A minibinder for a bacterial ABC-type quaternary amine transporter

The target was a bacterial ABC-type quaternary amine transporter, modelled with this sequence: MELLVKNLSKQFGDKTVLEDINFSMQSGEFVTFVGSSGCGKSTLLRLIAGLDHPSSGSIHVDGSTVQGPGPDRGMVFQKYSLYPWLNAADNVSFGMRLQGMTSNDVRDRTAYFLEVVGLQDAATKLPRELSGGMQQRVAIARALATNPSVLLLDEPFGALDLQIRETMQDFLLNLWQRTGLTVLLITHDVEEALVLAQRVHVLAPNPGRIIRSLDVILDKSDLDQLRLSSDFLQLRRSLATSLRQLEPTIG

The binder started from this sequence: MLEEYEKQLKNILEITDEQLERIIKRLRRDIKEKQEKGEEDEELWGGLSFFYQVLMGERYRRRKEKKQ

Predicted starting complex, target first:
């Protein structure tokens, strides 16, 4: 059991943001949470990363209780993913330098992870010199550089236009297939959730709670064909309907 | 706010343990205040979460080194 979340609740004052969240992930699974803005998706991810503490319940990664941030969970954010004053290589290597590695080891590992994400030729570029998709690939490389047990992605492609987003989804699925990483991704995009995940959880708002879970049994060998298939379109419509029924009324 | 934390992180390896703890405490307070106000700025949240992860990682590294 790579990730286990048990009876997890989170409150801010009198407001319950997450209520009784339960789920698990085996090693190598790709799982998504899909939900509307404000449903507690980012709160859930921050709790798993150890950036906040649960009000009740527990989170375990690789059998150990999460008590704070650690290198066993790599995190990628939608925005502000990179240090703006560091080039791509220095962003990737930042955590390695904190581990006290030699300069030669840092250089070699940094080059390796940049190659894994297809950016070996962009090592000296600053974030402002990179496209949004390239920035997110650097952020993924940095998260991988600590050899995490779980990769946590918080709306990683939400700021990208549609064509670039689809390219990044294809990239991430290929990376997952090649590396066997355990991946948890949070999104509001039903298509993204279905394209990427083996299993999808739907998170309802007010309070955040899991109201639906489904295994995604689709042929993902050709993603362009997948996005056009009737099975995919039926699942997309079903999940979109679930999310529309959960939208809060404007008061 | 993000610019202030960026400045403080420039020298994270050189600050004292006491300085590190003060920065962590301030960042926790800022995060809590924004949570209580229902802040919805995703760029702000990304930045605050990122800075918190970095600061807590450095604290973890320092504590592990002291045990060895």
């Amino acid at each position: 059991m790579e990730l286990l979340v048990k009876n997890l609740s989170k409150q801010f004052g009198d407001k319950t943001v997450l209520e009784d969240i339960n789920f698990s992930m085996q090693s190598g699974e790709f799982v998504t949470f899909v939900g509307s803005s404000g449903c507690g998706k980012s709160t859930l991810l921050r709790l798993i990363a150890g950036l906040d503490h649960p009000s009740s319940g527990s989170i375990h990664v690789d059998g150990s209780t999460v008590q704070g941030p650690g290198p066993d969970r790599g995190m990628v954010f939608q925005k502000y993913s990179l240090y703006p004053w560091l080039n791509a290589a220095d962003n990737v290597s930042f955590g390695m330098r904190l581990q006290g590695m030699t300069s030669n080891d840092v250089r070699d590992r940094t080059a390796y992870f940049l190659e894994v994400v297809g950016l070996q030729d962009a090592a000296t570029k600053l974030p402002r010199e990179l496209s949004g998709g390239m920035q997110q690939r650097v952020a993924i490389a940095r998260a991988l550089a600590t050899n995490p047990s779980v990769l946590l992605l918080d709306e990683p492609f939400g700021a990208l236009d549609l064509q670039i987003r689809e390219t990044m989804q294809d990239f991430l699925l290929n990376l997952w297939q090649r590396t066997g990483l355990t991946v948890l991704l949070i999104t509001h995009d039903v298509e993204e959730a279905l394209v990427l995940a083996q299993r999808v959880h739907v998170l309802a708002p007010n309070p955040g709670r899991i109201i639906r879970s489904l295994d995604v049994i689709l042929d993902k060998s050709d993603l362009d064909q997948l996005r056009l298939s009737s099975d995919f379109l039926q699942l997309r419509r079903s999940l979109a309907t679930s999310l529309r029924q959960l939208e809060p009324t404007i008061g | 706010m993000l610019e202030e934390y960026e400045k403080q992180l420039k020298n994270i390896l050189e600050i004292t343990d006491e300085q590190l703890e003060r920065i962590i405490k301030r960042l926790r307070r800022d995060i809590k205040e924004k949570q209580e106000k229902g802040e919805e700025d995703e760029e702000l949240w990304g930045g605050l979460s990122f800075f918190y992860q970095v600061l807590m990682g450095e604290r973890y590294r320092r504590r592990k080194e002291k045990k060895q």

Binding was never measured, and all the structures and effects described here are computed predictions.

The first step, the binder swap M56F, left the prediction essentially unchanged. Neither version could be placed reliably on the target, so little could be learned about this position in helix 3. The starting design remained the parent, meaning the best design so far and the one to be edited next.

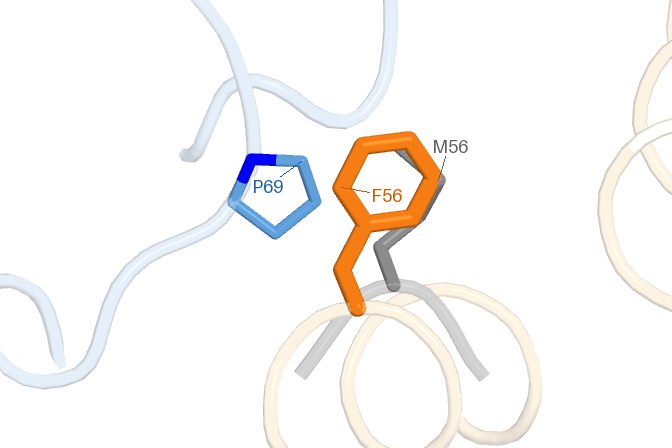
M56F beside target P69, with the old side chain in gray, the new one in orange and the target in blue. The close-ups each come from a single predicted structure, whose polar contacts are dashed; the description keeps to bonds found in a majority of the models.

V54D came out far ahead in the prediction and became the parent. A binder with no settled position now had one, in which the new aspartate on helix 3 formed a salt bridge with target R142, hydrogen-bonded to Y83 and lay against Y83, F94 and L98. Valine can make neither polar interaction, so the carboxylate probably supplied an anchor in this partly hydrophobic patch.

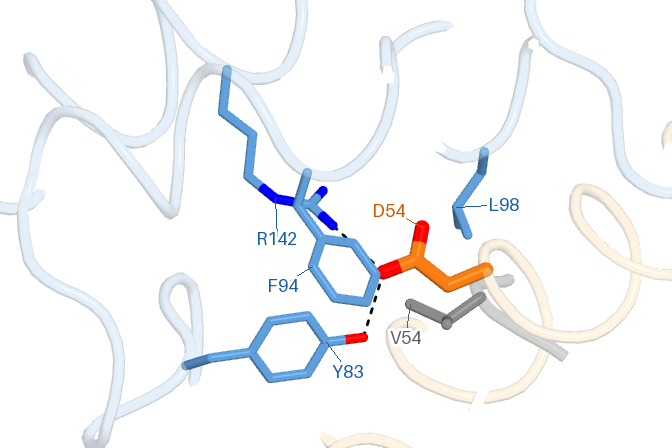
V54D among target Y83, F94, L98 and R142.

M56R was predicted to diminish binding greatly and was discarded. Methionine had rested against target P69, whereas with arginine the binder again lacked a reliable placement. A charged group seems ill suited to this nonpolar contact.

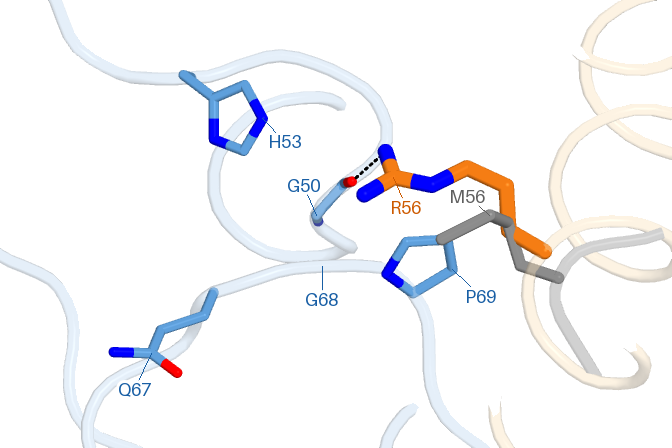
M56R with target G50, H53, Q67, G68 and P69.

The next step, F51N, came out behind in the prediction and was not kept. From helix 3, the phenylalanine had packed against target Y80 and Y83, which asparagine only grazed. The small polar amide presumably could not replace a broad ring against two tyrosines.

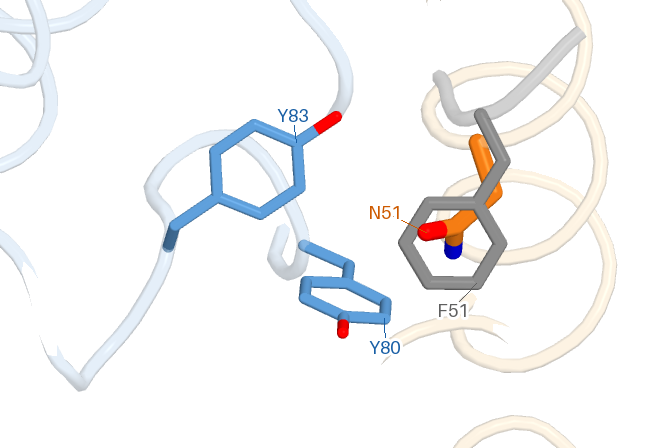
F51N near target Y80 and Y83.

K10A, in helix 1, made no appreciable difference to the prediction, and the parent was retained. Alanine touched target W85 as lysine had, and binder Y60 gained a contact with target P71. The lysine's charge and length appeared to matter little.

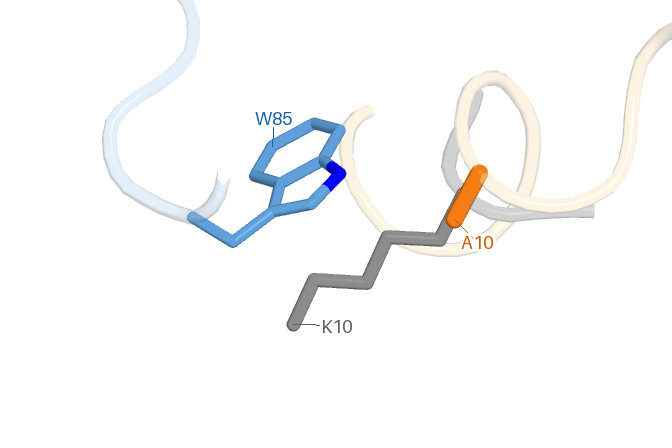
K10A beside target W85.

Together, I31Y+Q35R in helix 2 were predicted to diminish binding, and both were dropped. Tyrosine reached target D52, where isoleucine had made no lasting target contact. Arginine preserved the glutamine's contact with target F12 but lost its hydrogen bond to D52. That loss may have outweighed the gain, although neither swap was tested alone.

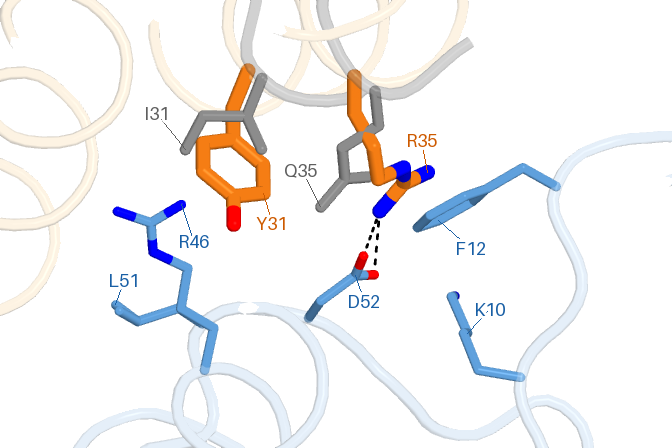
I31Y+Q35R with target K10, F12, R46, L51 and D52.

With F51Y, the design fell behind the parent in the prediction, so phenylalanine stayed. The new ring still met target Y83 but no longer Y80, and binder L9 lost contact with target F94. Even one added hydroxyl may have disturbed the fit in this aromatic cluster.

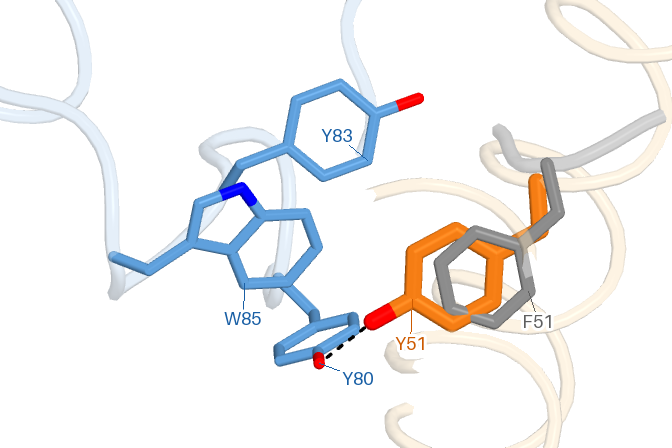
F51Y among target Y80, Y83 and W85.

E43D+R61H, both in helix 3, came out behind in the prediction and were set aside. Glutamate had touched target K79 and Y80; the shorter aspartate gave up Y80 and formed a salt bridge with K79. Histidine, like arginine, met target L98 and Q99. Elsewhere, binder L9 parted from target W85, and binder F50 from target F77. The lost packing may have cost more than the salt bridge returned, but the two swaps could not be judged separately.

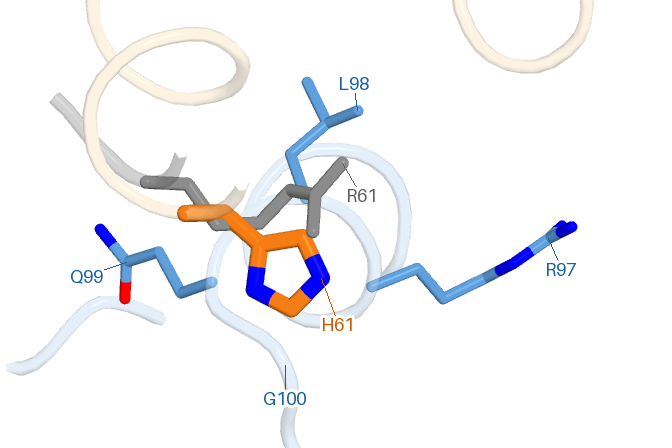
R61H with target R97, L98, Q99 and G100.

F50L was predicted to boost binding and was carried forward. Phenylalanine, in helix 3, had contacted target F77, Y80, S81, L82, Y83 and R142. Leucine kept only Y80, Y83 and R142, and binder R61 lost target Q99. These contacts do not explain the gain, though a smaller side chain might fit more easily near the D54 anchor.

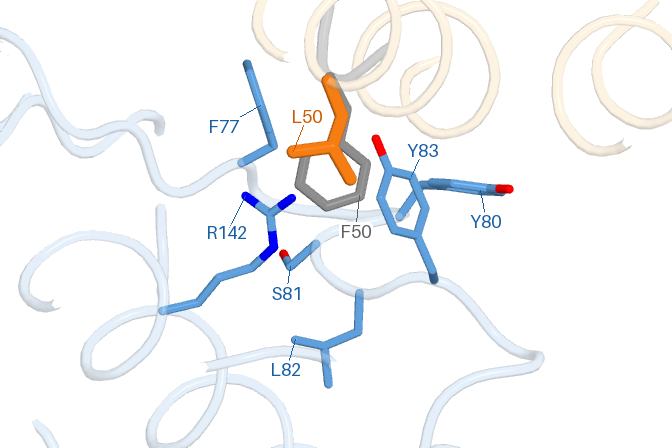
F50L amid target F77, Y80, S81, L82, Y83 and R142.

The prediction put L9I+E42P ahead, and both swaps joined V54D and F50L in the parent. In helix 1, isoleucine met the same target residues as leucine: Y83, W85 and F94. In helix 3, glutamate had touched target K79 while lying near the similarly charged D154; proline removed that pairing and rested against target Q78 and K79. Relief of repulsion is a plausible cause, and proline is often well tolerated near the start of a helix, but neither swap could be credited alone.

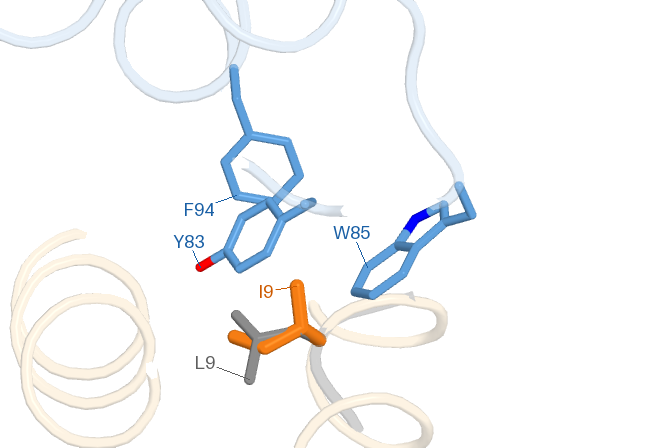
L9I near target Y83, W85 and F94.

F51L diminished predicted binding and was rejected. In place of phenylalanine's packing against target Y80 and Y83, leucine merely brushed Y83. Binder E6 lost its hydrogen bond and packing with target Y80, and binder E36 lost target F12. New contacts from binder L2 to target Y83 and P84, and from binder L13 to target L98, apparently did not compensate. Along with the asparagine and tyrosine results, this suggested a need for a flat, wholly nonpolar ring.

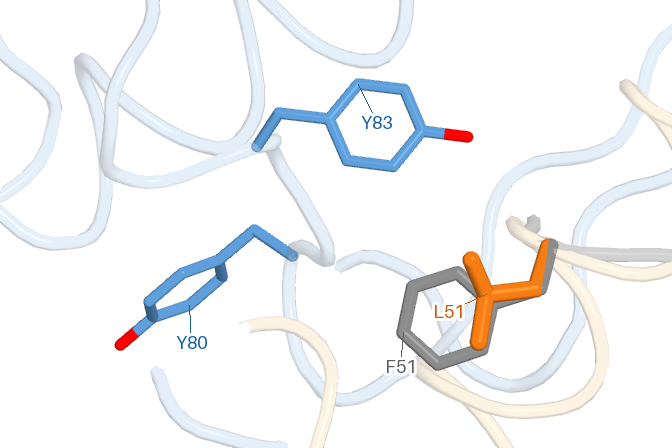
F51L beside target Y80 and Y83.

S49G came out far behind in the prediction, and serine was kept. It had nestled against target L51 and F77, which glycine scarcely reached. Binder L2 and E6 also let go of target Y80, while L2 picked up target Y83 and W85, and binder L13 met target L98. Glycine probably left a gap and may also have loosened helix 3.

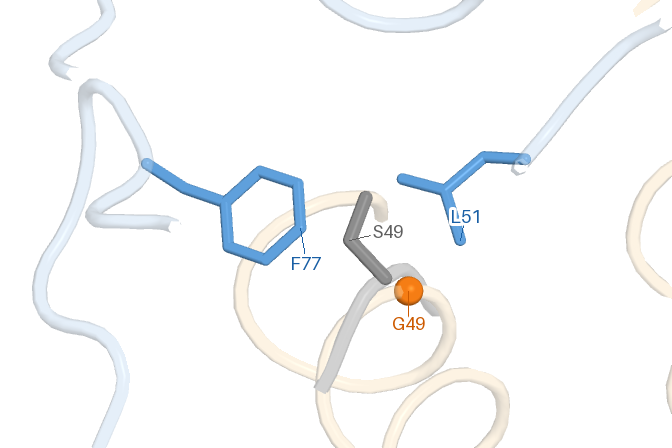
S49G with target L51 and F77.

After K10M, the prediction was about level with the parent, which stayed as it was. Methionine lay against target W85, as lysine and alanine had, again pointing to a tolerant position.

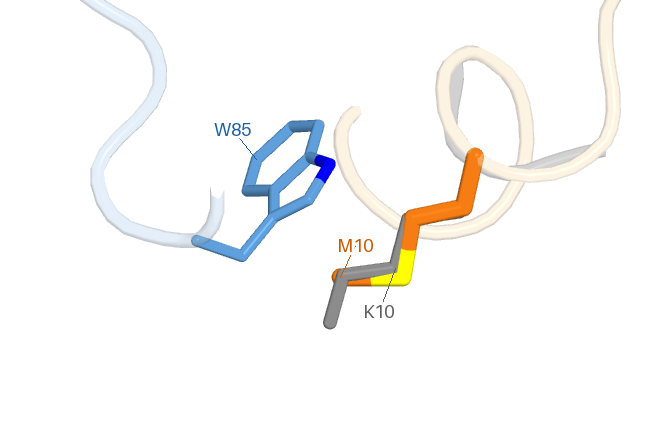
K10M next to target W85.

E6I+E40K was predicted to diminish binding and was not adopted. In helix 1, isoleucine retained the glutamate's contact with target W85 but lost both packing and the hydrogen bond with Y80, a residue that binder L50 also ceased to touch. Binder position 40, in a loop, only traded a glancing contact with target S37 for one with G38. The losses at Y80 seem the likelier cause, though the swaps were not separated.

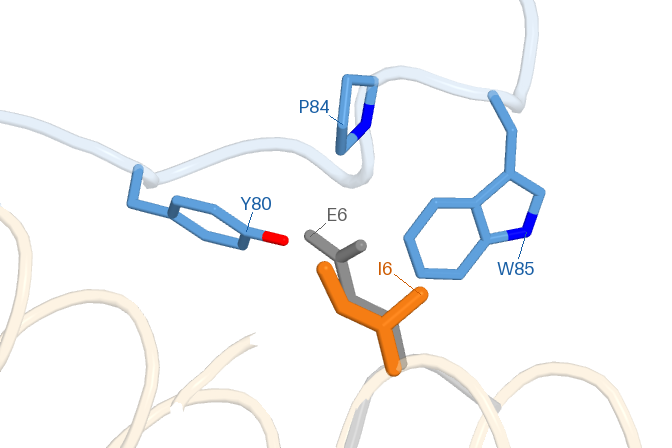
E6I with target Y80, P84 and W85.

M56K left the design far behind in the prediction and was discarded. Lysine still touched target P69, but the binder shifted. Its E6 and E43 lost their packing against target Y80 and its W45 lost target R46, while its Q53 gained target L51. As with arginine, a positive charge here appeared to unsettle the wider interface.

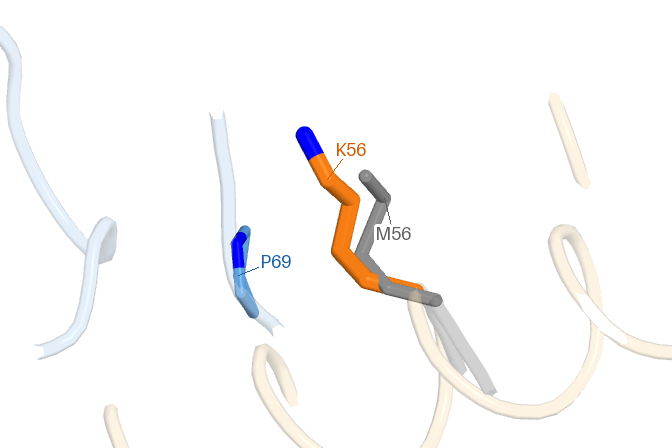
M56K beside target P69.

The best design overall carried L9I+E42P+F50L+V54D. It came out far ahead of the start in the prediction, with a confidently modelled interface and this sequence: MLEEYEKQIKNILEITDEQLERIIKRLRRDIKEKQEKGEEDPELWGGLSLFYQDLMGERYRRRKEKKQ

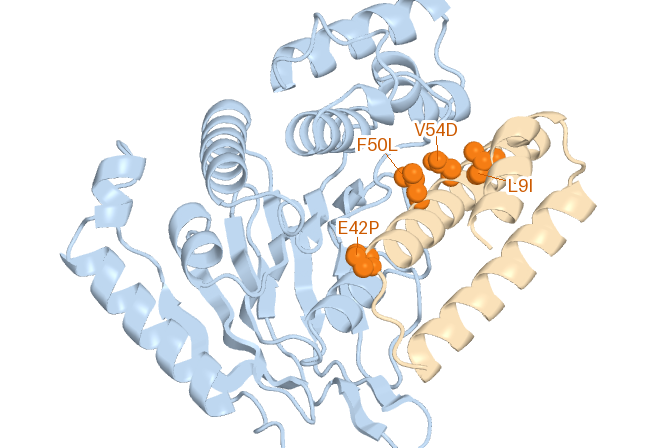
The whole final complex, with the target in pale blue, the binder in pale orange and the side chains of L9I+E42P+F50L+V54D as orange spheres.

For this target, the predictions favored an interface built around binder helix 3. Aspartate at 54, paired with target R142 and Y83, gave the only large gain. Around it they preferred leucine over phenylalanine at 50, phenylalanine at 51 against target Y80 and Y83, serine at 49 against target L51 and F77, and uncharged methionine at 56 against target P69. Paired swaps gave less direct support for isoleucine at 9 among the target's aromatic rings, proline at 42 in place of an acid near target D154, and hydrogen-bonding side chains at 6 and 35, facing target Y80 and D52 respectively. Binder position 10 accepted lysine, alanine or methionine.

The predictions disfavored a positive charge at binder position 56 and glycine at 49 most strongly, and also asparagine, tyrosine or leucine at 51. Weakened contact with target Y80 recurred among the designs that fell behind, which suggests preserving the packing and hydrogen bond around that tyrosine even when a swap offers new contacts elsewhere.